A nanobody against a Beta/Gamma crystallin from Yoonia

The target is a Beta/Gamma crystallin from Yoonia, possibly a single domain of it: MLKILLCLMVFASPALAQEPMNATQFETYVEGRTITFLYPGGSTGTESYLTNRRVMWSSQEGICLYGVWYASKGDICFRYDHDPIPKCWRVYLEPDGMRSIFTNNPPYTEIYEMRDRTDPLICHDLNS

The starting nanobody, numbered sequentially along its chain: EVQLVESGGGLVQAGGSLRLSCVASGINVEKHFMAWYRQPPGNERDWVATISGDYIAYADSVKGRFTVSRDNAKNTLYLQMNSLEPEDTATYYCWDFFSSIWGQGTLVTVSS

Predicted complex (target, then binder):
């Protein structure tokens, strides 16, 4: 009986801290938002999450990608137009935002959500 | 505008060597996460090697035979392929992670 307290402490949700986001969790978190990610070396990219799992991504230099995201084998994958190879990420929600690990190939680059900053989506193709 | 142009493919006998080049414009190869992929006839593109800053990695099937490098002054990525085997036959592509741009590919055929 004393040990109900101990059992509660043991399960203190370590699995929640270590589990990657599934499709529903990811969609709920991102849909309708524009989120800037920090890449190694200090570069950033900004992604807008639209309805129907559509995405627009731009670099700080105005490189623009359009596509969709989907879940596959525990990853969140992004298939951008004209690219036959999707970019897949293992995504974890941490207190400071999403931490994403690129899973396609080494060095398995990590990127981080910037909760305190949102860069504008920079795309030069408005109607043309 | 980002553009990648591969060259250096051709027909080579098993045991031979080739060096592929990927000339980039619109990006700086020194600062970008770049990779070589290959597509064997009738198959999907397979990862071959990555170069990102000082980090270099290879697929197990090519370790010890292939070497990736770059020449920052020429904005060019290289793939040195030694001890070629018939199963290395493929179209070889360079790829830039950030822009998601691929080159047009260069065909390597290894005959027995």
């Amino acid at each position: 009986m004393l040990k109900i307290l101990l059992c509660l402490m043991v399960f203190a949700s370590p699995a929640l801290a270590q589990e990657p986001m599934n499709a529903t969790q990811f969609e709920t978190y991102v849909e309708g938002r524009t989120i800037t990610f920090l890449y190694p070396g200090g570069s950033t990219g900004t992604e807008s999450y639209l309805t129907n799992r559509r995405v627009m991504w731009s670099s700080q230099e105005g490189i623009c990608l359009y596509g969709v995201w989907y879940a596959s084998k525990g990853d969140i994958c992004f298939r951008y137009d004209h690219d036959p190879i999707p970019k897949c990420w293992r995504v974890y929600l941490e207190p400071d935002g999403m931490r994403s690990i690129f899973t396609n190939n080494p060095p398995y680059t990590e990127i981080y959500e910037m909760r305190d900053r949102t860069d504008p989506l920079i795309c030069h193709d408005l109607n043309s | 505008e980002v553009q990648l142009v591969e060259s250096g493919g051709g027909l080579v006998q098993a045991g031979g060597s080739l060096r592929l080049s990927c000339v980039a414009s619109g990006i700086n190869v020194e600062k970008h996460f770049m990779a070589w992929y290959r597509q064997p006839p009738g198959n999907e593109r397979d990862w071959v090697a990555t170069i990102s800053g000082d980090y270099i990695a290879y697929a197990d099937s090519v370790k010890g035979r292939f070497t990736v490098s770059r020449d920052n002054a020429k904005n060019t990525l290289y793939l040195q392929m030694n001890s070629l085997e018939p199963e290395d036959t493929a179209t070889y592509y360079c790829w830039d992670f950030f822009s998601s741009i691929w080159g047009q590919g260069t065909l390597v055929t290894v005959s027995s």

All structures and changes in binding described here are predictions, not measurements.

The first step combines Phe33Gly/Tyr55His/Ala57Trp. In the binder, CDR1's Phe33 rests against target Phe102, Pro107 and Thr109, while in CDR2 Tyr55 covers target Pro106 and Pro107, and Ala57 meets Pro106. The combination is computed to be unfavorable. The new tryptophan reaches both prolines, but Gly33 and His55 hold no lasting contact. Lost aromatic packing may be the cost, though no single swap can be blamed.

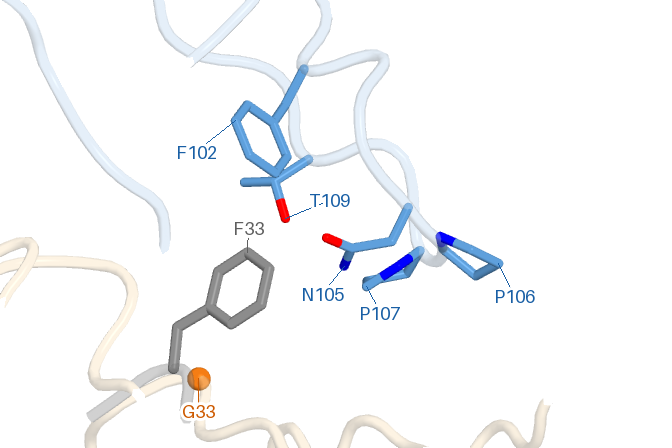
Phe33Gly near target Phe102, Pro107 and Thr109, with the old side chain gray, the new one orange and target residues blue. These views use one predicted model apiece and draw its polar contacts as dashes; only those that persist from model to model count as bonds in the text.

The starting design remains the template, the best so far, and receives Ser100His. This CDR3 serine touches target Leu65 and hydrogen-bonds to Asp83 and Lys87. Predicted affinity is lower. Histidine keeps the Asp83 bond and adds one to the target's Ile85 backbone, but the binder shifts, pulling its Phe33 off target Phe102 and Pro107. The ring seems hard to accommodate in this setting.

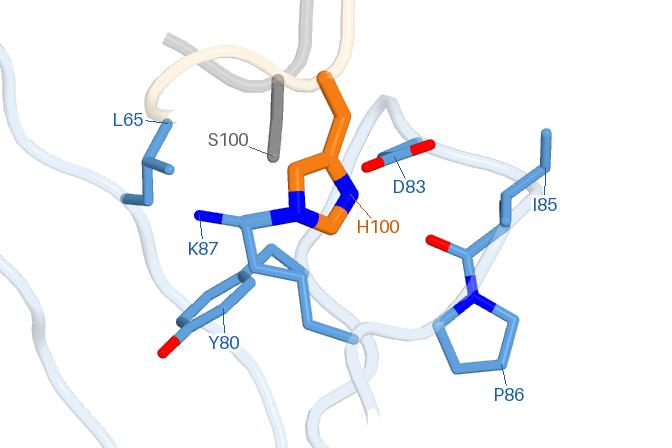
Ser100His with target Leu65, Asp83, Ile85 and Lys87.

Phe97Arg replaces a CDR3 ring that lies among target Tyr39, Lys87, Trp89 and Phe102. It comes out far behind in the prediction. No reliable binding orientation emerges, so there are no new contacts to read. A positive charge probably suits this largely aromatic site poorly, particularly beside a lysine.

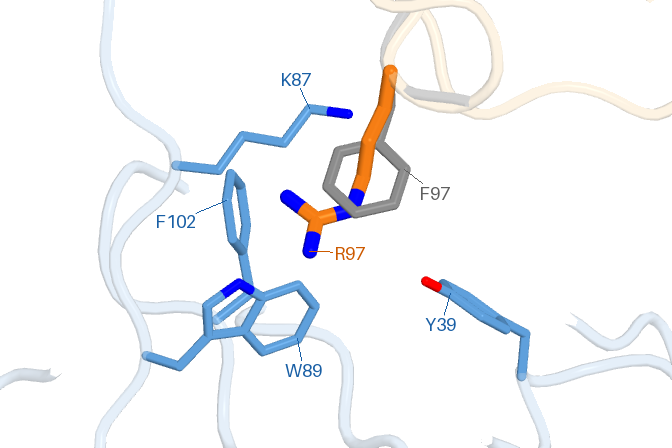
Phe97Arg, overlaid on the earlier pose, with target Tyr39, Lys87, Trp89 and Phe102.

Ser100Leu removes the hydroxyl from the serine that bonds to target Asp83 and Lys87. The variant is inferior by the score. Leucine settles against target Leu65, Tyr80 and His82, but the polar links vanish and the binder moves, again drawing its Phe33 away from target Phe102 and Pro107. Hydrophobic contact apparently does not repay those losses.

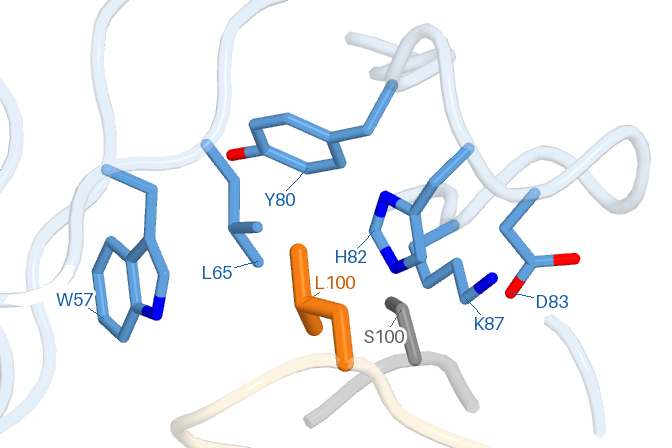
Ser100Leu among target Leu65, Tyr80, His82, Asp83 and Lys87.

In Lys31Leu/Phe33Leu/Ala57Glu, the outgoing lysine has no stable partner, the phenylalanine contacts target Phe102, Pro107 and Thr109, and the alanine touches Pro106. Predicted affinity is about unchanged, and the template stays. In a shifted pose, Leu31 makes a backbone hydrogen bond to target Ser43, Leu33 meets Pro40 and Glu57 meets Pro107. New CDR1 bonds to target Glu61 may offset contacts lost at Asn105 and Ile85.

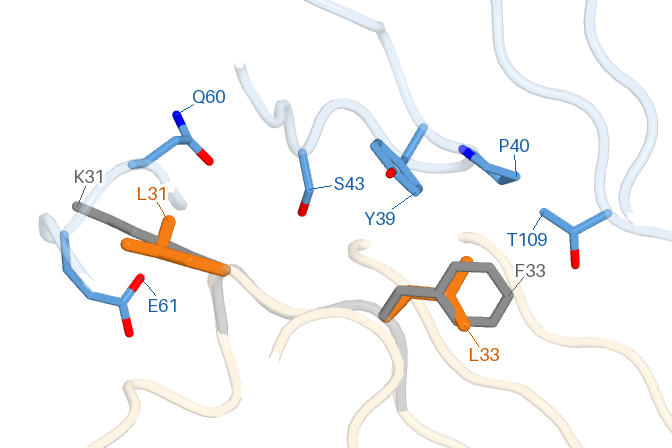
Phe33Leu and Lys31Leu near target Pro40, Ser43 and Glu61, with the old binder overlaid on the new pose.

Ser100Asn puts an amide where the serine engages target Leu65, Asp83 and Lys87. This is computed to be unfavorable. Asparagine retains only Asp83, and the binder shifts, with its Phe33 leaving target Phe102 and Pro107. In the starting context, each larger side chain tried here seems to displace the binder, whatever its polarity.

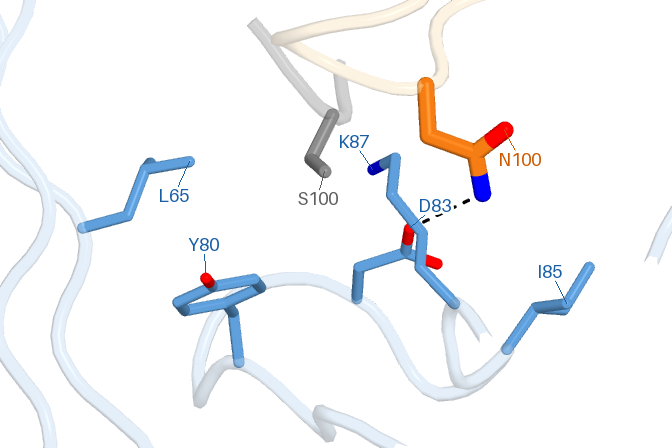
Ser100Asn beside target Leu65, Asp83 and Lys87.

Next comes Ser52Thr/Phe98Ser/Ser100His. The binder's Ser52, in CDR2, has no regular partner; Phe98, in CDR3, lies against target Tyr39, Ser43, Trp57 and Ser59; and Ser100 bonds to Asp83 and Lys87. The trio comes out ahead in the prediction and becomes the template. Ser98 keeps target Tyr39 and bonds through the backbone to Trp57, while Thr52 grazes Pro40, Pro107 and Thr109. His100 now hydrogen-bonds to target Trp57 and nestles against it, Leu65 and Tyr80. Since histidine alone fell behind, shrinking residue 98 may make room for it, but the contributions are not separated.

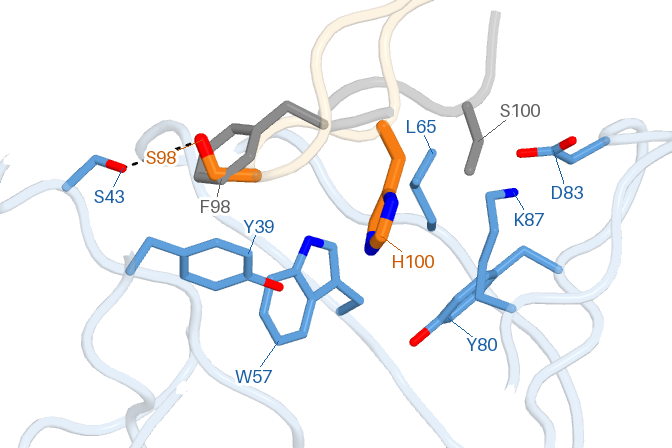
Phe98Ser and Ser100His with target Tyr39, Ser43, Trp57, Leu65 and Tyr80.

Thr52Ile alters the newly installed threonine, which brushes target Pro40, Pro107 and Thr109. By the score, the result is inferior. Isoleucine sits against Pro107 alone. A small hydroxyl-bearing residue may fit better next to the target's polar Thr109.

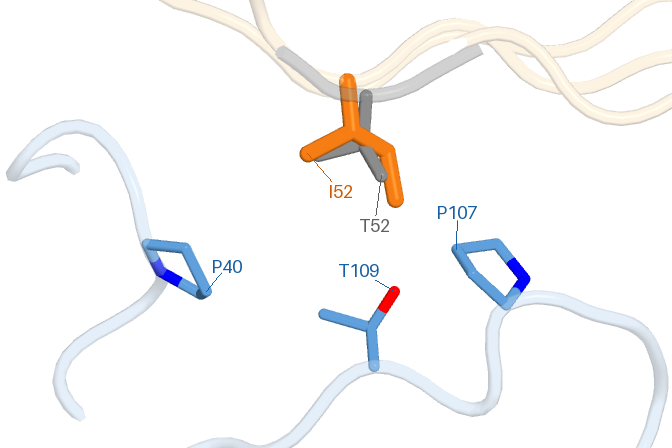
Thr52Ile near target Pro40, Pro107 and Thr109.

His32Arg changes a CDR1 residue that leans on target Ser43. Predicted affinity is higher, and the swap joins the template. Arginine itself only skims target Pro40 and Ser43, but the binder's Phe33 gains target Pro40 and its Thr52 settles onto Thr109. The benefit may therefore come from how its neighbors are seated.

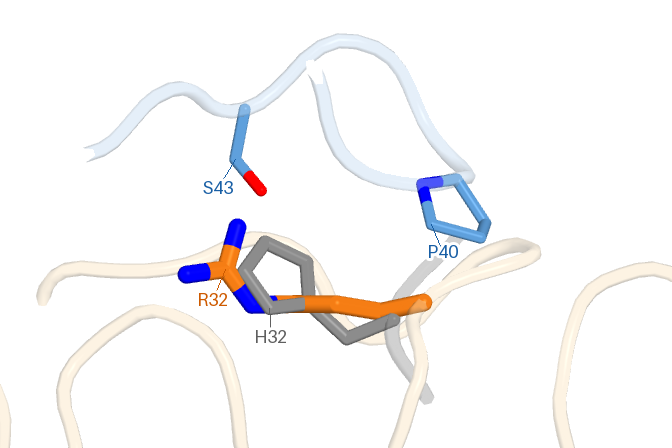
His32Arg beside target Pro40 and Ser43.

Arg32Leu then trades that arginine, with its light touch on target Pro40 and Ser43, for a shorter nonpolar side chain. The prediction puts it behind. Leucine finds no lasting partner, and the binder's Phe33 and Thr52 lose target Phe102 and Thr109, respectively, consistent with an indirect role for arginine.

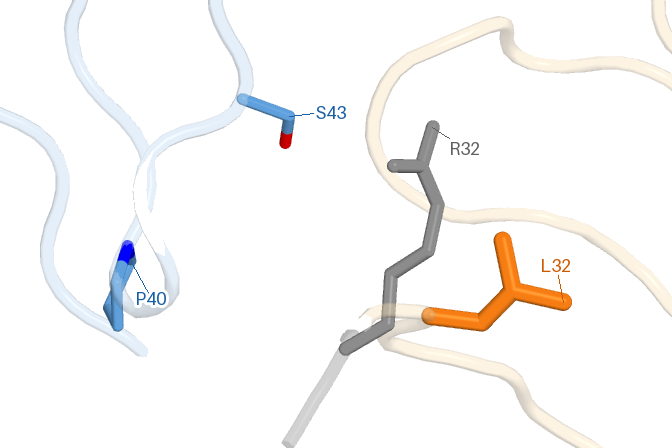
Arg32Leu with target Pro40 and Ser43.

Tyr55His, made alone, replaces a CDR2 ring resting on target Pro107. It is superior by the score and is carried forward. Histidine keeps the proline contact, and the binder's Trp95 gains target Asp83, though hydrogen bonds to target Asn105 and Ser59 disappear. These contacts do not clearly explain the gain. The same swap was part of the first step, so a group's result need not hold for each member.

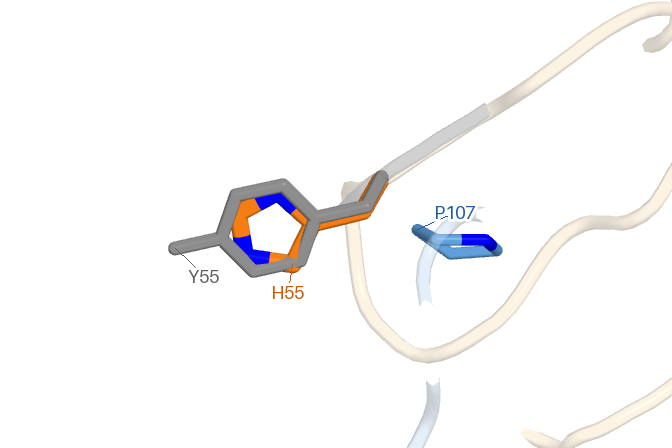
Tyr55His against target Pro107.

Glu30Thr/Ala57Ile/Phe97Tyr involves a CDR1 glutamate that grazes target Gly41, the alanine on target Pro106 and Pro107, and the phenylalanine against target Tyr39, Lys87 and Phe102. Predicted affinity is much lower. Thr30 makes no persistent contact, Ile57 keeps both prolines, and Tyr97 adds a hydrogen bond to target Trp89. However, the pose moves, and the binder's Val2 and Phe33 lose target Gln60 and Tyr39. Added bulk at 57 or 97 could be responsible, but neither is isolated.

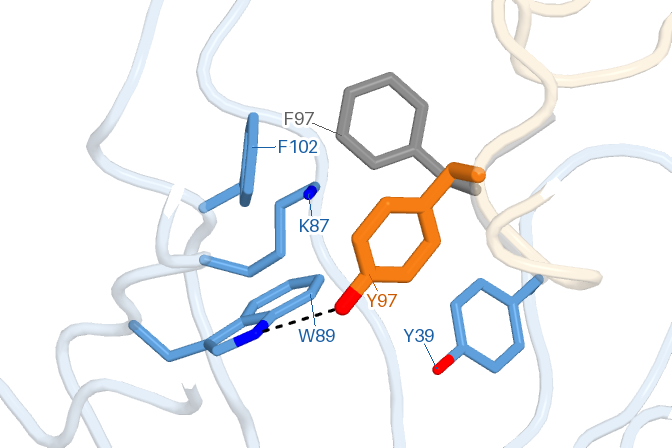
Phe97Tyr among target Tyr39, Lys87, Trp89 and Phe102.

Thr50Tyr enlarges a CDR2 residue that sits against target Pro107. The swap is computed to be strongly unfavorable. Tyrosine covers target Pro106 and Pro107 and bonds to the Pro106 backbone, yet the binder's Phe33 loses target Tyr39 and Pro40. The large ring probably disturbs the neighboring packing.

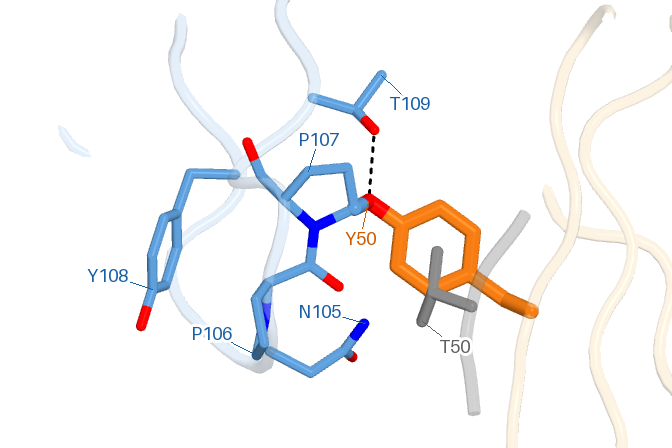
Thr50Tyr along the target loop from Asn105 to Thr109.

Thr50Met tries a flexible side chain in place of the same threonine on target Pro107. It comes out far behind in the prediction. Methionine only brushes target Asn105, Pro106, Pro107 and Thr109, while the binder's Phe33 loses target Tyr39 and Phe102. Taken with tyrosine, this suggests that position 50 needs to stay compact.

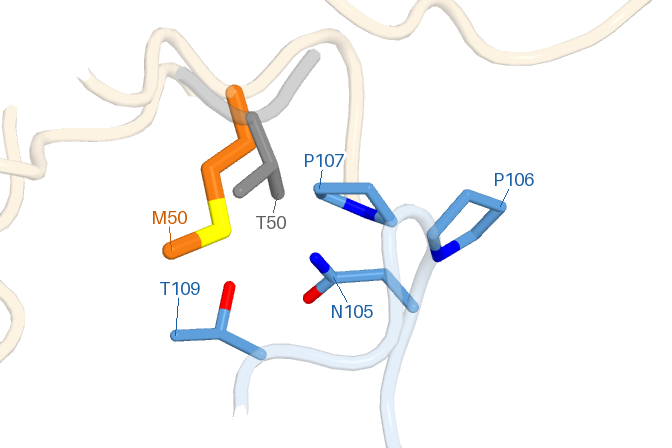
Thr50Met near target Asn105, Pro106, Pro107 and Thr109.

Gly53His/His55Asn/Ser99Phe changes a CDR2 glycine with no steady partner, the histidine on target Pro107, and a CDR3 serine lightly touching target Trp57, Ser59 and Leu65. The set is markedly inferior by the score. Phe99 finds target Ser59 and Gln60, but His53 gains nothing and Asn55 hardly reaches Pro107. The binder's Phe33 and Thr52 also shed contacts. A disturbed CDR2 is plausible, though the blame cannot be divided.

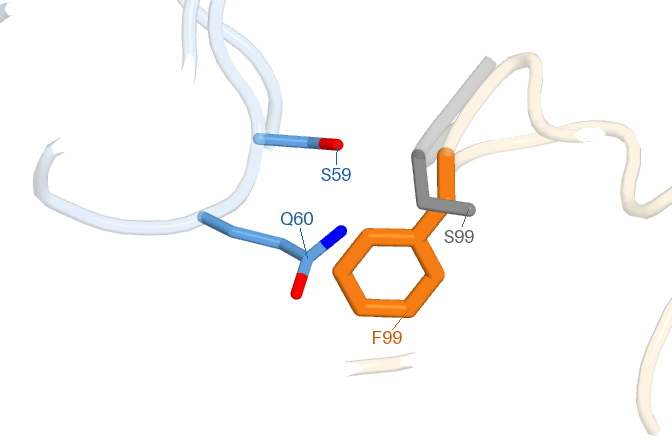
Ser99Phe beside target Ser59 and Gln60.

Thr52Ser takes a methyl group from the threonine lying against target Pro107 and Thr109. The prediction is essentially level, and the template keeps threonine. Serine gives up Pro107 but hydrogen-bonds to Thr109, apparently an even exchange.

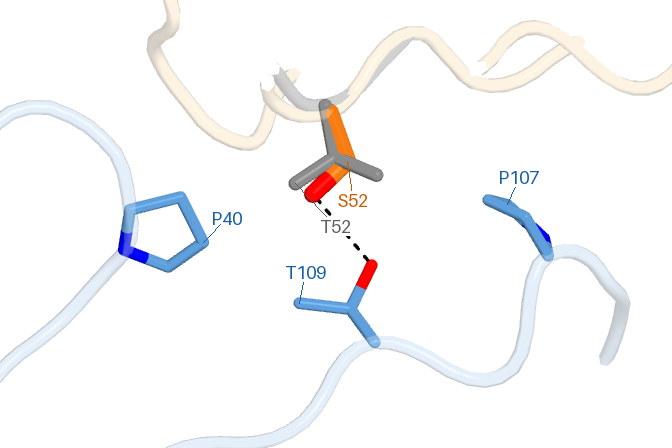
Thr52Ser with target Pro40, Pro107 and Thr109.

Gly53Lys adds a long, charged side chain where the binder's glycine has no regular target contact. Predicted affinity is far lower. Lysine finds no partner either, while the binder's Thr52 loses target Thr109 and its Val2 moves from target Gln60 to Glu61 and Ile63. Both variants lacking this glycine fall well behind, so the CDR2 turn may depend on its backbone freedom.

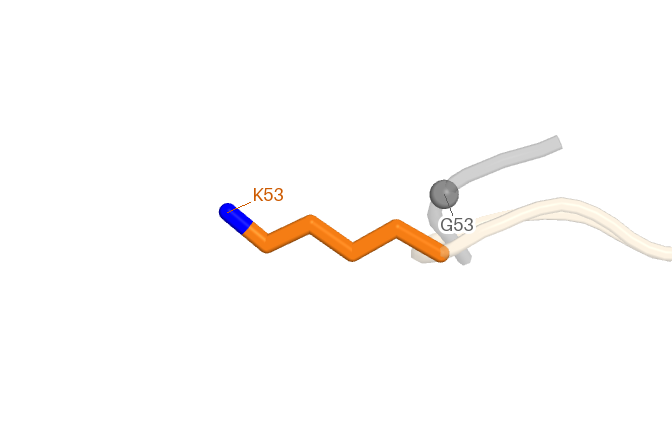
Gly53Lys, with no target residue close enough to be drawn.

The best design overall carries His32Arg/Ser52Thr/Tyr55His/Phe98Ser/Ser100His. It comes out far ahead of the start in the prediction, with a confidently modelled interface: EVQLVESGGGLVQAGGSLRLSCVASGINVEKRFMAWYRQPPGNERDWVATITGDHIAYADSVKGRFTVSRDNAKNTLYLQMNSLEPEDTATYYCWDFSSHIWGQGTLVTVSS

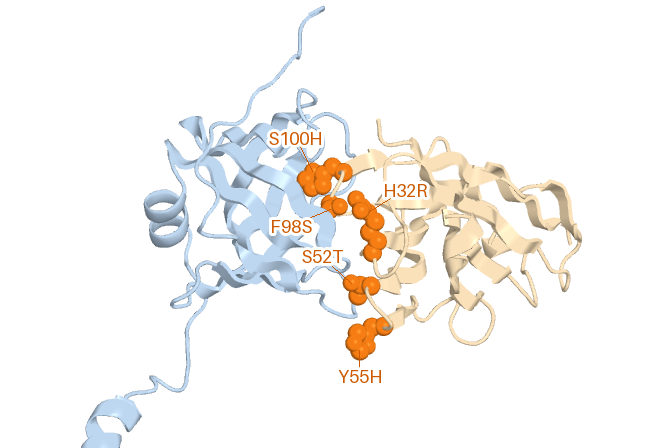
The whole final complex, with the target pale blue, the binder pale orange and side chains that differ from the start as orange spheres.

For this target, the predictions favor phenylalanines at binder positions 33 and 97, both against target Tyr39 and Phe102. In CDR3 they favor a small Ser98, bonding to target Ser43 and Trp57, together with His100 against target Trp57, Leu65 and Tyr80. Around the target's Pro106, Pro107 and Thr109, they prefer a compact Thr50, threonine or serine at 52, and histidine at 55, with glycine retained at 53. Arginine is preferred at 32 despite little direct contact. The binder's Val2, Tyr37, Arg45, Trp47, Trp95 and Trp102 extend the interface to target Gln60, Asp83, Ile85 and Asn105, though they were never varied.

The predictions argue against arginine at binder position 97, bulk at 50, isoleucine at 52, leucine at 32, replacing Gly53, and enlarging Ser100 on its own. An extra local contact tends not to pay when it comes with Phe33 being pulled from its partners.